# Editing a nanobody against a YlxR family protein

The target was a YlxR family protein from Glycomycetaceae, or possibly one domain of it: MKQTKGAARVRSPREEVDLPVVRNARPIRTCAGCRKRTTADRLLRIVADPTSRTGGEPVRLLPDPKRRLSGRGVHVHRSGQCLELALRKRALGRALRVEGKVDAGAVRTFFDSEA

The starting nanobody, numbered sequentially along its chain: QVQLVESGGGLVQAGGSLRLSCGASGTISGLQAMGWYRQASGKQRELVASITSGGYTRYADSVKGRFTISRDNAKNTVYLQMNSLKPEDTAVYYCKAWLNRGGRIDDYWGQGTQVTVSS

Predicted complex (target, then binder):
Amino acid sequence: MKQTKGAARVRSPREEVDLPVVRNARPIRTCAGCRKRTTADRLLRIVADPTSRTGGEPVRLLPDPKRRLSGRGVHVHRSGQCLELALRKRALGRALRVEGKVDAGAVRTFFDSEA
Amino acid sequence: QVQLVESGGGLVQAGGSLRLSCGASGTISGLQAMGWYRQASGKQRELVASITSGGYTRYADSVKGRFTISRDNAKNTVYLQMNSLKPEDTAVYYCKAWLNRGGRIDDYWGQGTQVTVSS
């Protein structure tokens, strides 16, 4: 005697419904400052300037608000507090695989122009 | 198969100006930045100026206020406008391109163009 029964099926009149399209979804990222997770569009993407990786000089960090710059990125909330926390913890350099000091001047200027 | 073609070098009097050009061609998808280095006789090659595809510029301290880097997106060409030239600007100037190749930044160099500034 069988005892397994089929799961209830919910039939939608629109069998070909729009499924969630994760290809266009805002991916979840962690703020390197406060470590809270949110959608990437609420964060500033920061990349290392590929042209400033010469030895001995701090590596310049570039704001990438439109997420157009290629390479490894790190995200922070668009606030000076999260930026400074991430800098104090050296989280930006670690995430970007920078072995020396970083120069956050361009990112600070970006936040100042938004405030 | 990346080709960088420099032009615009030459001999110029101190206080004069020159404009260098560098066009990038070949398999240049992934182009992230272009720029100029220079090497004076007996010295190491040093960055003069660079510009990213996003428009961020960088200059050596010795050329700030005198040199301007710009780019022509349609031609994949970078320009270096060099004003108020000094004898210490005399060097071979090399174009450099940074390309993203599968997540790695590869660099490519031009053959160089001589700039000579006489007093």

Nothing here was measured: all structures and effects on binding were computational predictions.

## S29→G and Q32→K

With S29→G and Q32→K in CDR1, predicted binding came out weaker than for the baseline, the best design so far. The binder's S29 had made no lasting contact, but its Q32 had rested against target S70 and hydrogen-bonded to both its side chain and backbone. Lysine can donate hydrogen bonds but cannot accept them as glutamine does, and glycine loosens a loop, so either edit could have hurt. The candidate had no reliable pose, and the starting design remained the baseline.

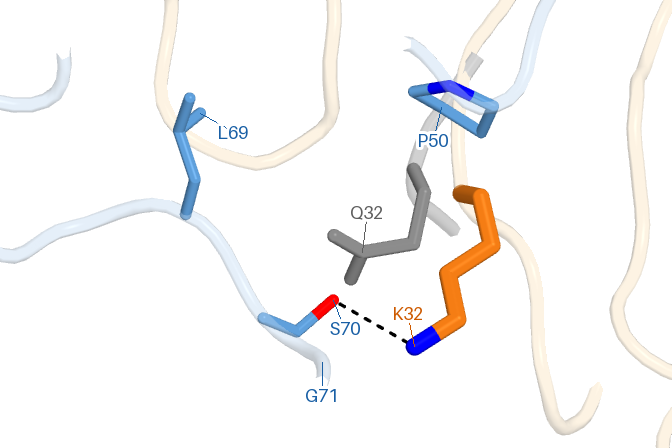
Q32→K near target P50, L69, S70 and G71, with the old side chain gray, the new one orange and target residues blue. These views use one predicted model apiece and draw its polar contacts as dashes; only those that persist from model to model count as bonds in the text.

## G54→R and Y56→S

For the G54→R and Y56→S candidate, predicted affinity declined. In the binder's CDR2, G54 had only grazed target L69, while Y56 had lain against the target's strand residues L62 and P63 and hydrogen-bonded to the P63 backbone. Serine kept a hydroxyl but lacked the ring's reach, and arginine brought charge toward a leucine. Both were plausible costs, though no dependable pose emerged, and the edits were dropped.

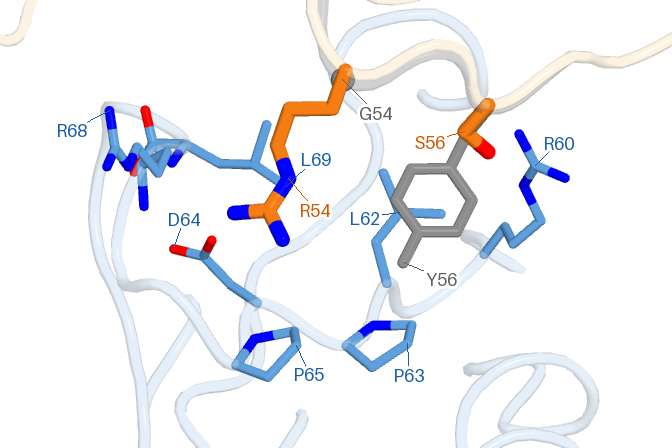
Y56→S and G54→R, laid onto the baseline's pose, near target L62, P63 and L69.

## G54→L and Y56→K

It seemed from the modelling that G54→L and Y56→K left affinity lower. Leucine was chemically a reasonable neighbor for target L69, but lysine replaced the flat ring on target L62 and P63 with a flexible, charged chain, near the target's positive R60. The complex could not be modelled confidently, and neither edit was kept.

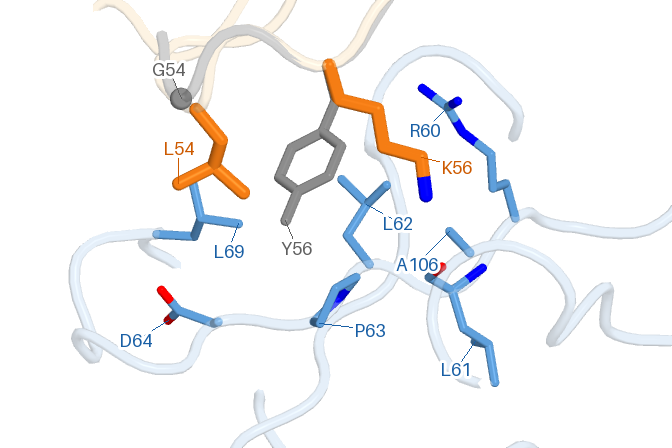
Y56→K and G54→L, superimposed on the baseline's pose, near target R60, L62, P63 and L69.

## S50→N, Y56→L and I105→M

Together, S50→N, Y56→L and I105→M likely disfavored complex formation, according to the prediction. The binder's S50 had touched and hydrogen-bonded to target T51, a fit the larger asparagine might have upset. Leucine offered neither the ring nor the hydroxyl of Y56, while I105 in CDR3 had no steady contact to lose. The pose became uncertain, and the baseline stood.

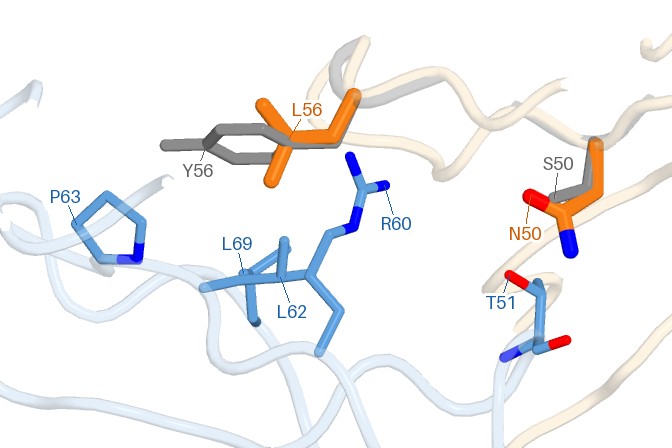
Y56→L and S50→N, placed on the baseline's pose, near target T51, L62 and P63.

## A33→G, G54→I and T57→P

Predicted affinity after A33→G, G54→I and T57→P stood above that of the baseline. Where glycine had only grazed target L69, the binder's I54 packed against both R68 and L69. Binder position 33 still just brushed target T51, and P57 preserved the backbone hydrogen bond to target R60, which proline can accept through its carbonyl. The binder's Q32 also gained contact with target P50.

The added nonpolar packing was the most visible explanation, although proline may also have stiffened CDR2. All three edits entered the new baseline.

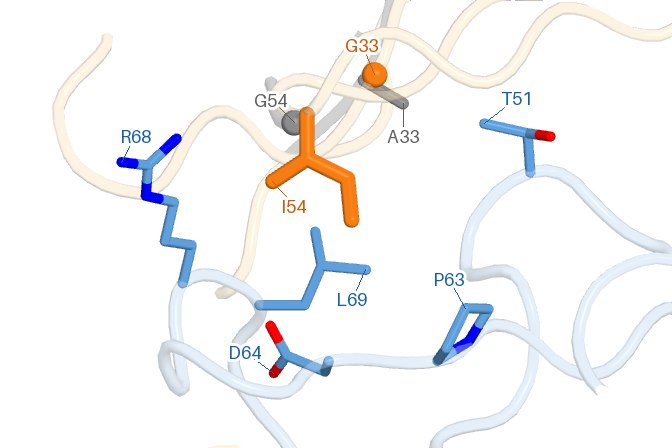
G54→I and A33→G near target T51, R68 and L69.

## W98→N and D107→E

With W98→N and D107→E in CDR3, computed binding came out much weaker than for the baseline. The binder's W98 had packed against target T51 and hydrogen-bonded to the backbone of target P50, whereas D107 had no steady partner. Asparagine can donate a hydrogen bond but lacks tryptophan's reach and surface, making it the likelier culprit. No credible pose was found, and the candidate was discarded.

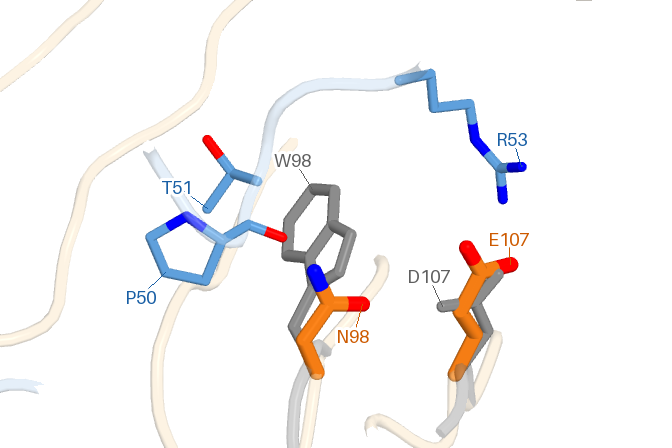
W98→N and D107→E, laid onto the baseline's pose, near target P50, T51 and R53.

## G33→S and I54→L

For the G33→S and I54→L candidate, modelled affinity declined sharply, and the edits were not retained. Serine added a polar group where the binder had barely reached target T51. Leucine branches farther from the backbone than isoleucine and may have fitted target R68 and L69 differently. The pose was unreliable, and the earlier contacts did not explain so large a loss from such modest edits.

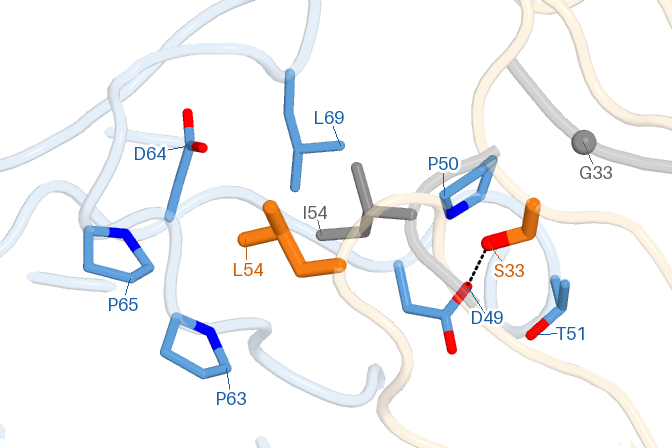
I54→L and G33→S near target T51, D64 and L69.

## Y56→E and P57→D

It appeared that Y56→E and P57→D left predicted affinity far lower. In this baseline, the binder's Y56 had touched target R60, L62, P63 and the helix residue A106, while P57 held the backbone bond to R60. Acidic residues might look attractive beside an arginine, but glutamate was probably a poor cover for this largely nonpolar patch. No convincing pose formed, and the baseline was unchanged.

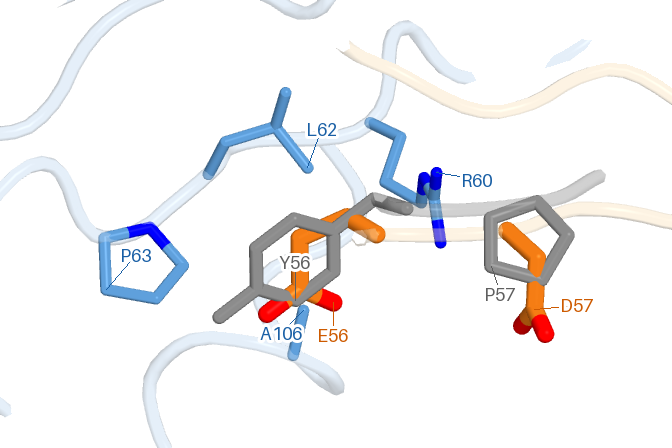
Y56→E and P57→D near target R60, L62, P63 and A106.

## Q32→L and S53→T

Q32→L and S53→T likely favored complex formation, by a large predicted margin. The binder's L32 gave up glutamine's hydrogen bonds to target S70, kept contact with P50 and gained L69. Binder T53 brushed L69, which serine had not steadily reached. Elsewhere, binder I54 extended its packing to target L62 and D64, and binder I105 met target P50, although binder N100 stopped packing against S70.

Covering nonpolar surface may have been worth more than the lost hydrogen bonds, for which water competes. The pair was carried forward as the baseline.

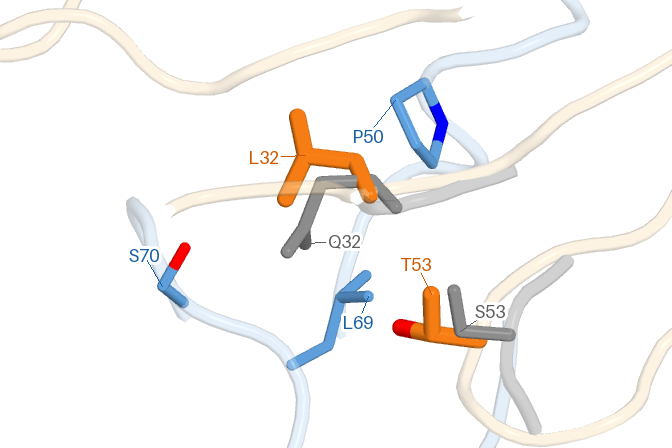
Q32→L and S53→T near target P50, L69 and S70.

## T53→E and W98→T

Computed affinity after T53→E and W98→T stood far below that of the baseline. Glutamate placed a charge where the binder had lightly touched target L69. Threonine was probably too short to reproduce W98's packing on target T51 and its bond to the P50 backbone. The model gave no trustworthy pose, and both edits were set aside.

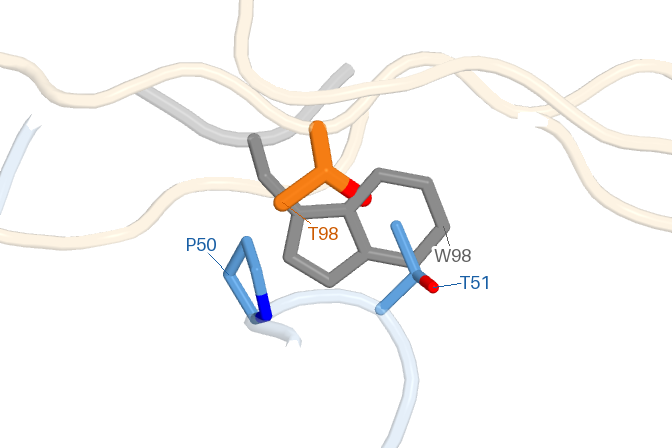
W98→T near target P50 and T51.

## G30→N and I54→K

With G30→N and I54→K, predicted binding came out far weaker than for the baseline, which was retained. The binder's G30 had only skimmed target S70, while I54 had nestled among target L62, D64, R68 and L69. Lysine could in principle pair with D64, but it also brought positive charge toward R68 and the leucines. Without a secure pose, that cost could not be separated from the loss of glycine's flexibility.

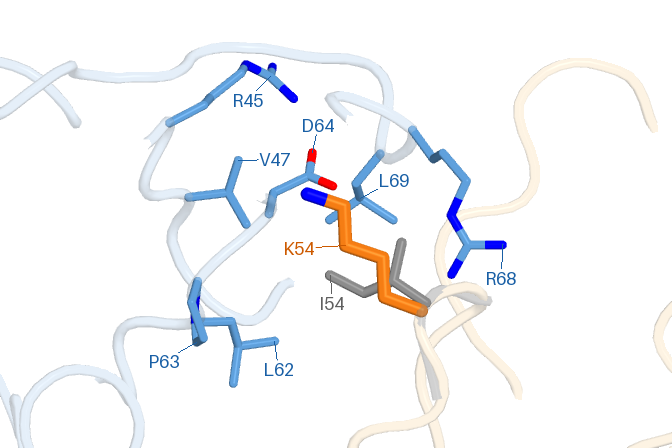
I54→K, superimposed on the baseline's pose, near target L62, D64, R68 and L69.

## W98→V and N100→Y

For the W98→V and N100→Y candidate, expected affinity fell steeply. Valine's side chain could not replace W98's hydrogen bond to the target's P50 backbone, and it offered less surface to T51. Tyrosine was much bulkier than binder N100, which had hydrogen-bonded to target S70. With both CDR3 contacts altered, the binder could not be placed confidently, and the candidate was dropped.

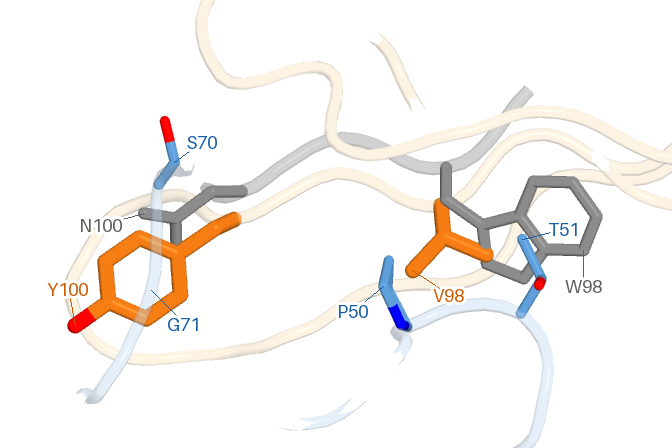
N100→Y and W98→V near target P50, T51 and S70.

## L32→R and R58→K

It seemed that L32→R and R58→K left modelled affinity much lower. Arginine put a charge where binder L32 had covered target P50 and L69. Binder R58 had hydrogen-bonded to the backbone of target T51 and packed against target S52 and R60; lysine kept the charge but lacked the broad, flat tip. No reliable pose remained, and neither edit survived.

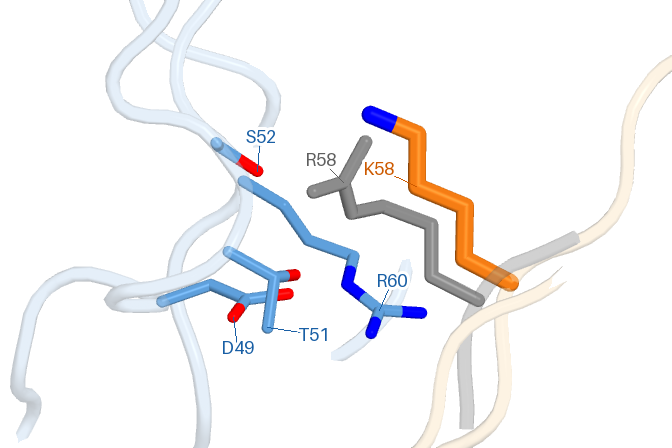
R58→K near target D49, T51, S52 and R60.

## L32→I, S50→M and R58→K

L32→I, S50→M and R58→K likely disfavored complex formation, and strongly so in the prediction. Isoleucine kept binder position 32 nonpolar but changed the shape facing target P50 and L69. Methionine removed the hydroxyl with which binder S50 had bonded to target T51. The pose was again uncertain. Sharing R58→K with the previous candidate cast suspicion on that edit without isolating it, and the baseline held.

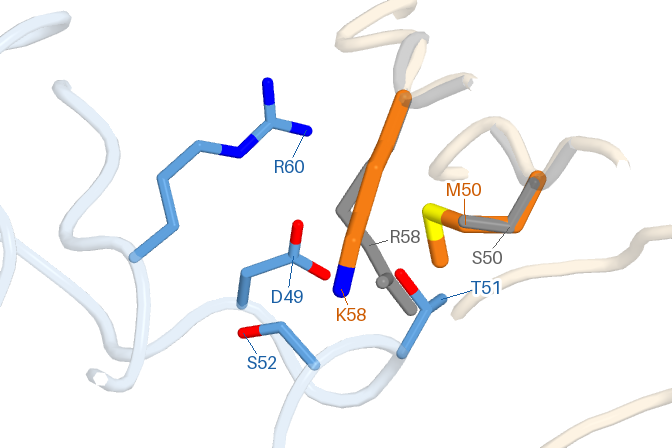
R58→K and S50→M, placed on the baseline's pose, near target D49, T51, S52 and R60.

## I54→N and P57→T

Predicted affinity after I54→N and P57→T stood below that of the baseline. The binder's N54 hydrogen-bonded to target D64 and the P63 backbone, but of isoleucine's packing it kept only L69. Binder T57 maintained its backbone bond to target R60, while binder Y56 lost its own. The new polar contacts apparently did not repay the lost packing and perhaps a looser loop, so the edits were left behind.

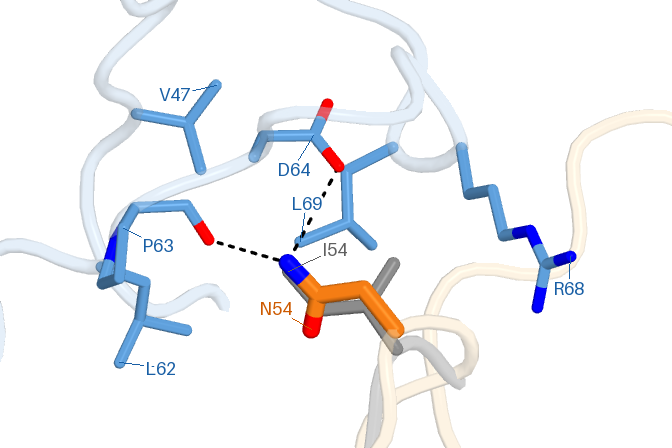
I54→N near target P63, D64, R68 and L69.

## T52→V and Y56→F

With T52→V and Y56→F, predicted binding came out stronger than for the baseline. Binder T52 had only brushed target D49, P50, T51 and L62; valine, similar in shape but without the hydroxyl, packed against P50, L62 and L69. Binder F56 kept the backbone bond to target R60 and the packing on L62 and P63, and also reached A106. Binder R58 gained a salt bridge with target D49, while I54 lost contact with L62.

Shedding hydroxyls plausibly suited this nonpolar surface, though neither edit was tested alone. This candidate became the baseline.

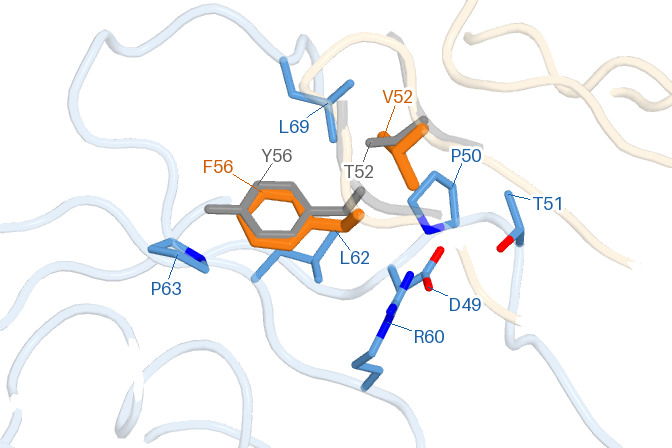
Y56→F and T52→V near target P50, L62, P63 and L69.

## G30→Y and F56→L

For the G30→Y and F56→L candidate, computed affinity dropped heavily. Tyrosine added bulk where binder G30 had scarcely touched target S70, and leucine removed the ring lying across target L62, P63 and A106. As with the earlier leucine at 56, no dependable pose emerged, suggesting that nonpolar character alone was insufficient there. The baseline was kept.

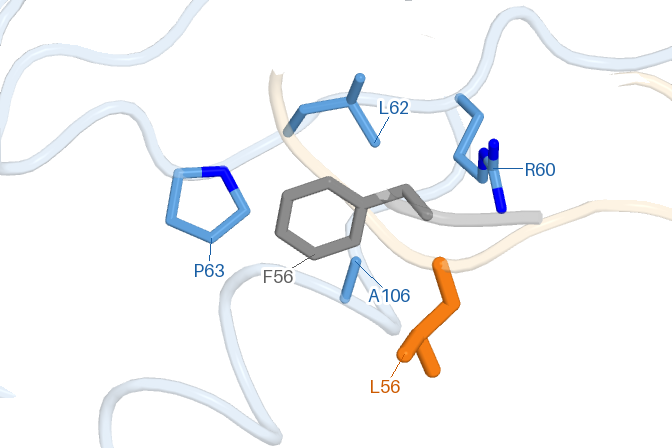
F56→L, laid onto the baseline's pose, near target R60, L62, P63 and A106.

## I54→V and F56→W

It appeared that I54→V and F56→W left predicted affinity far lower. Binder W56 kept phenylalanine's contacts, while the shorter V54 still touched target R68 and L69 but lost D64. Binder L32 and V52 both lost target L69, and N100 lost its hydrogen bond to target S70. The larger ring or the smaller neighbor may have shifted the binder away from that target loop. Neither edit was adopted.

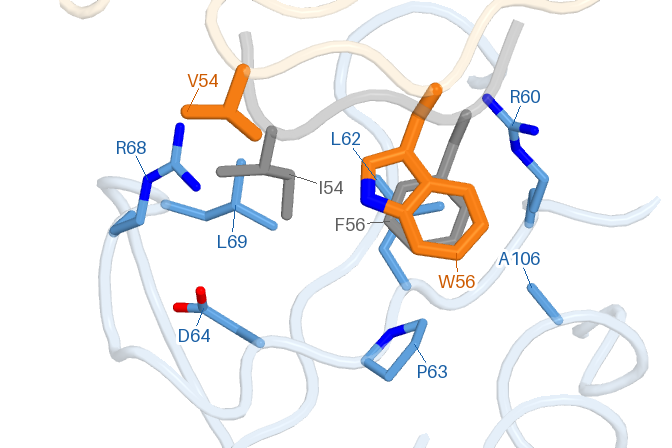
F56→W and I54→V near target L62, P63, D64 and L69.

## V52→T, I54→G and F56→Y

V52→T, I54→G and F56→Y likely disfavored complex formation, with a large predicted loss. All three restored starting residues, returning hydroxyls to the surface facing target P50, L62 and P63 and removing the side chain that had packed on target D64, R68 and L69. No confident pose remained, and the candidate was rejected. The preceding baseline, which had a well-defined pose, differed from this candidate only in having I54, which pointed to that isoleucine as an important support.

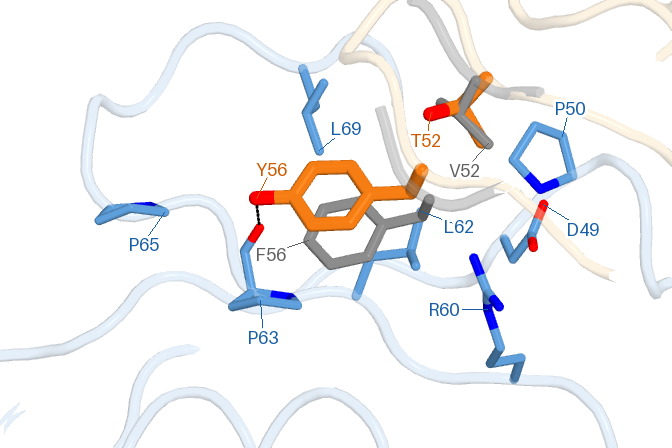
F56→Y and V52→T near target P50, L62, P63 and L69.

## The resulting design and what the predictions favored

The best design overall carried Q32→L, A33→G, T52→V, S53→T, G54→I, Y56→F and T57→P. Its interface was modelled confidently, and it was predicted to bind far better than the start.

Its sequence: QVQLVESGGGLVQAGGSLRLSCGASGTISGLLGMGWYRQASGKQRELVASIVTIGFPRYADSVKGRFTISRDNAKNTVYLQMNSLKPEDTAVYYCKAWLNRGGRIDDYWGQGTQVTVSS

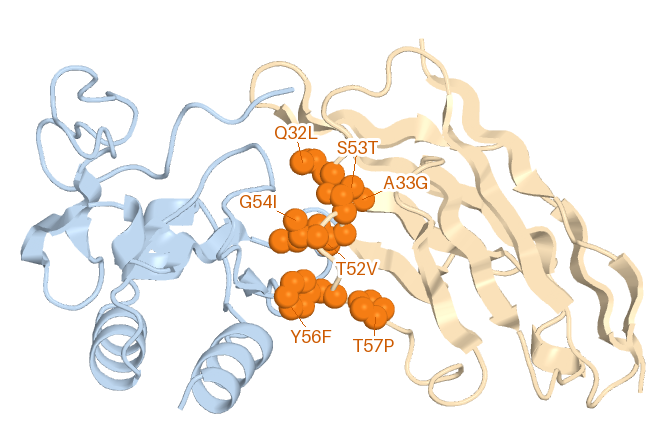
The whole final complex, with the target pale blue, the binder pale orange and side chains that differed from the start as orange spheres.

The predictions favored closely fitted nonpolar side chains over target P50, L62, P63 and L69: leucine at binder position 32, valine at 52, isoleucine at 54 and phenylalanine at 56. Polar contacts accompanied this patch. Binder S50 bonded to target T51, R58 to D49 and T51, W98 to the P50 backbone, and N100 to S70. The backbone of binder positions 56 and 57 held target R60, and in the final model binder D107 formed a salt bridge with target R53.

Since edits always came in groups, most individual preferences remained inferences. The predictions argued against charge at binder positions 32, 54 and 56, against losing the ring at 56, and against shrinking W98 or replacing R58. Even candidates with similar nonpolar replacements often fared poorly, so the favored binder matched this surface in shape as well as chemistry.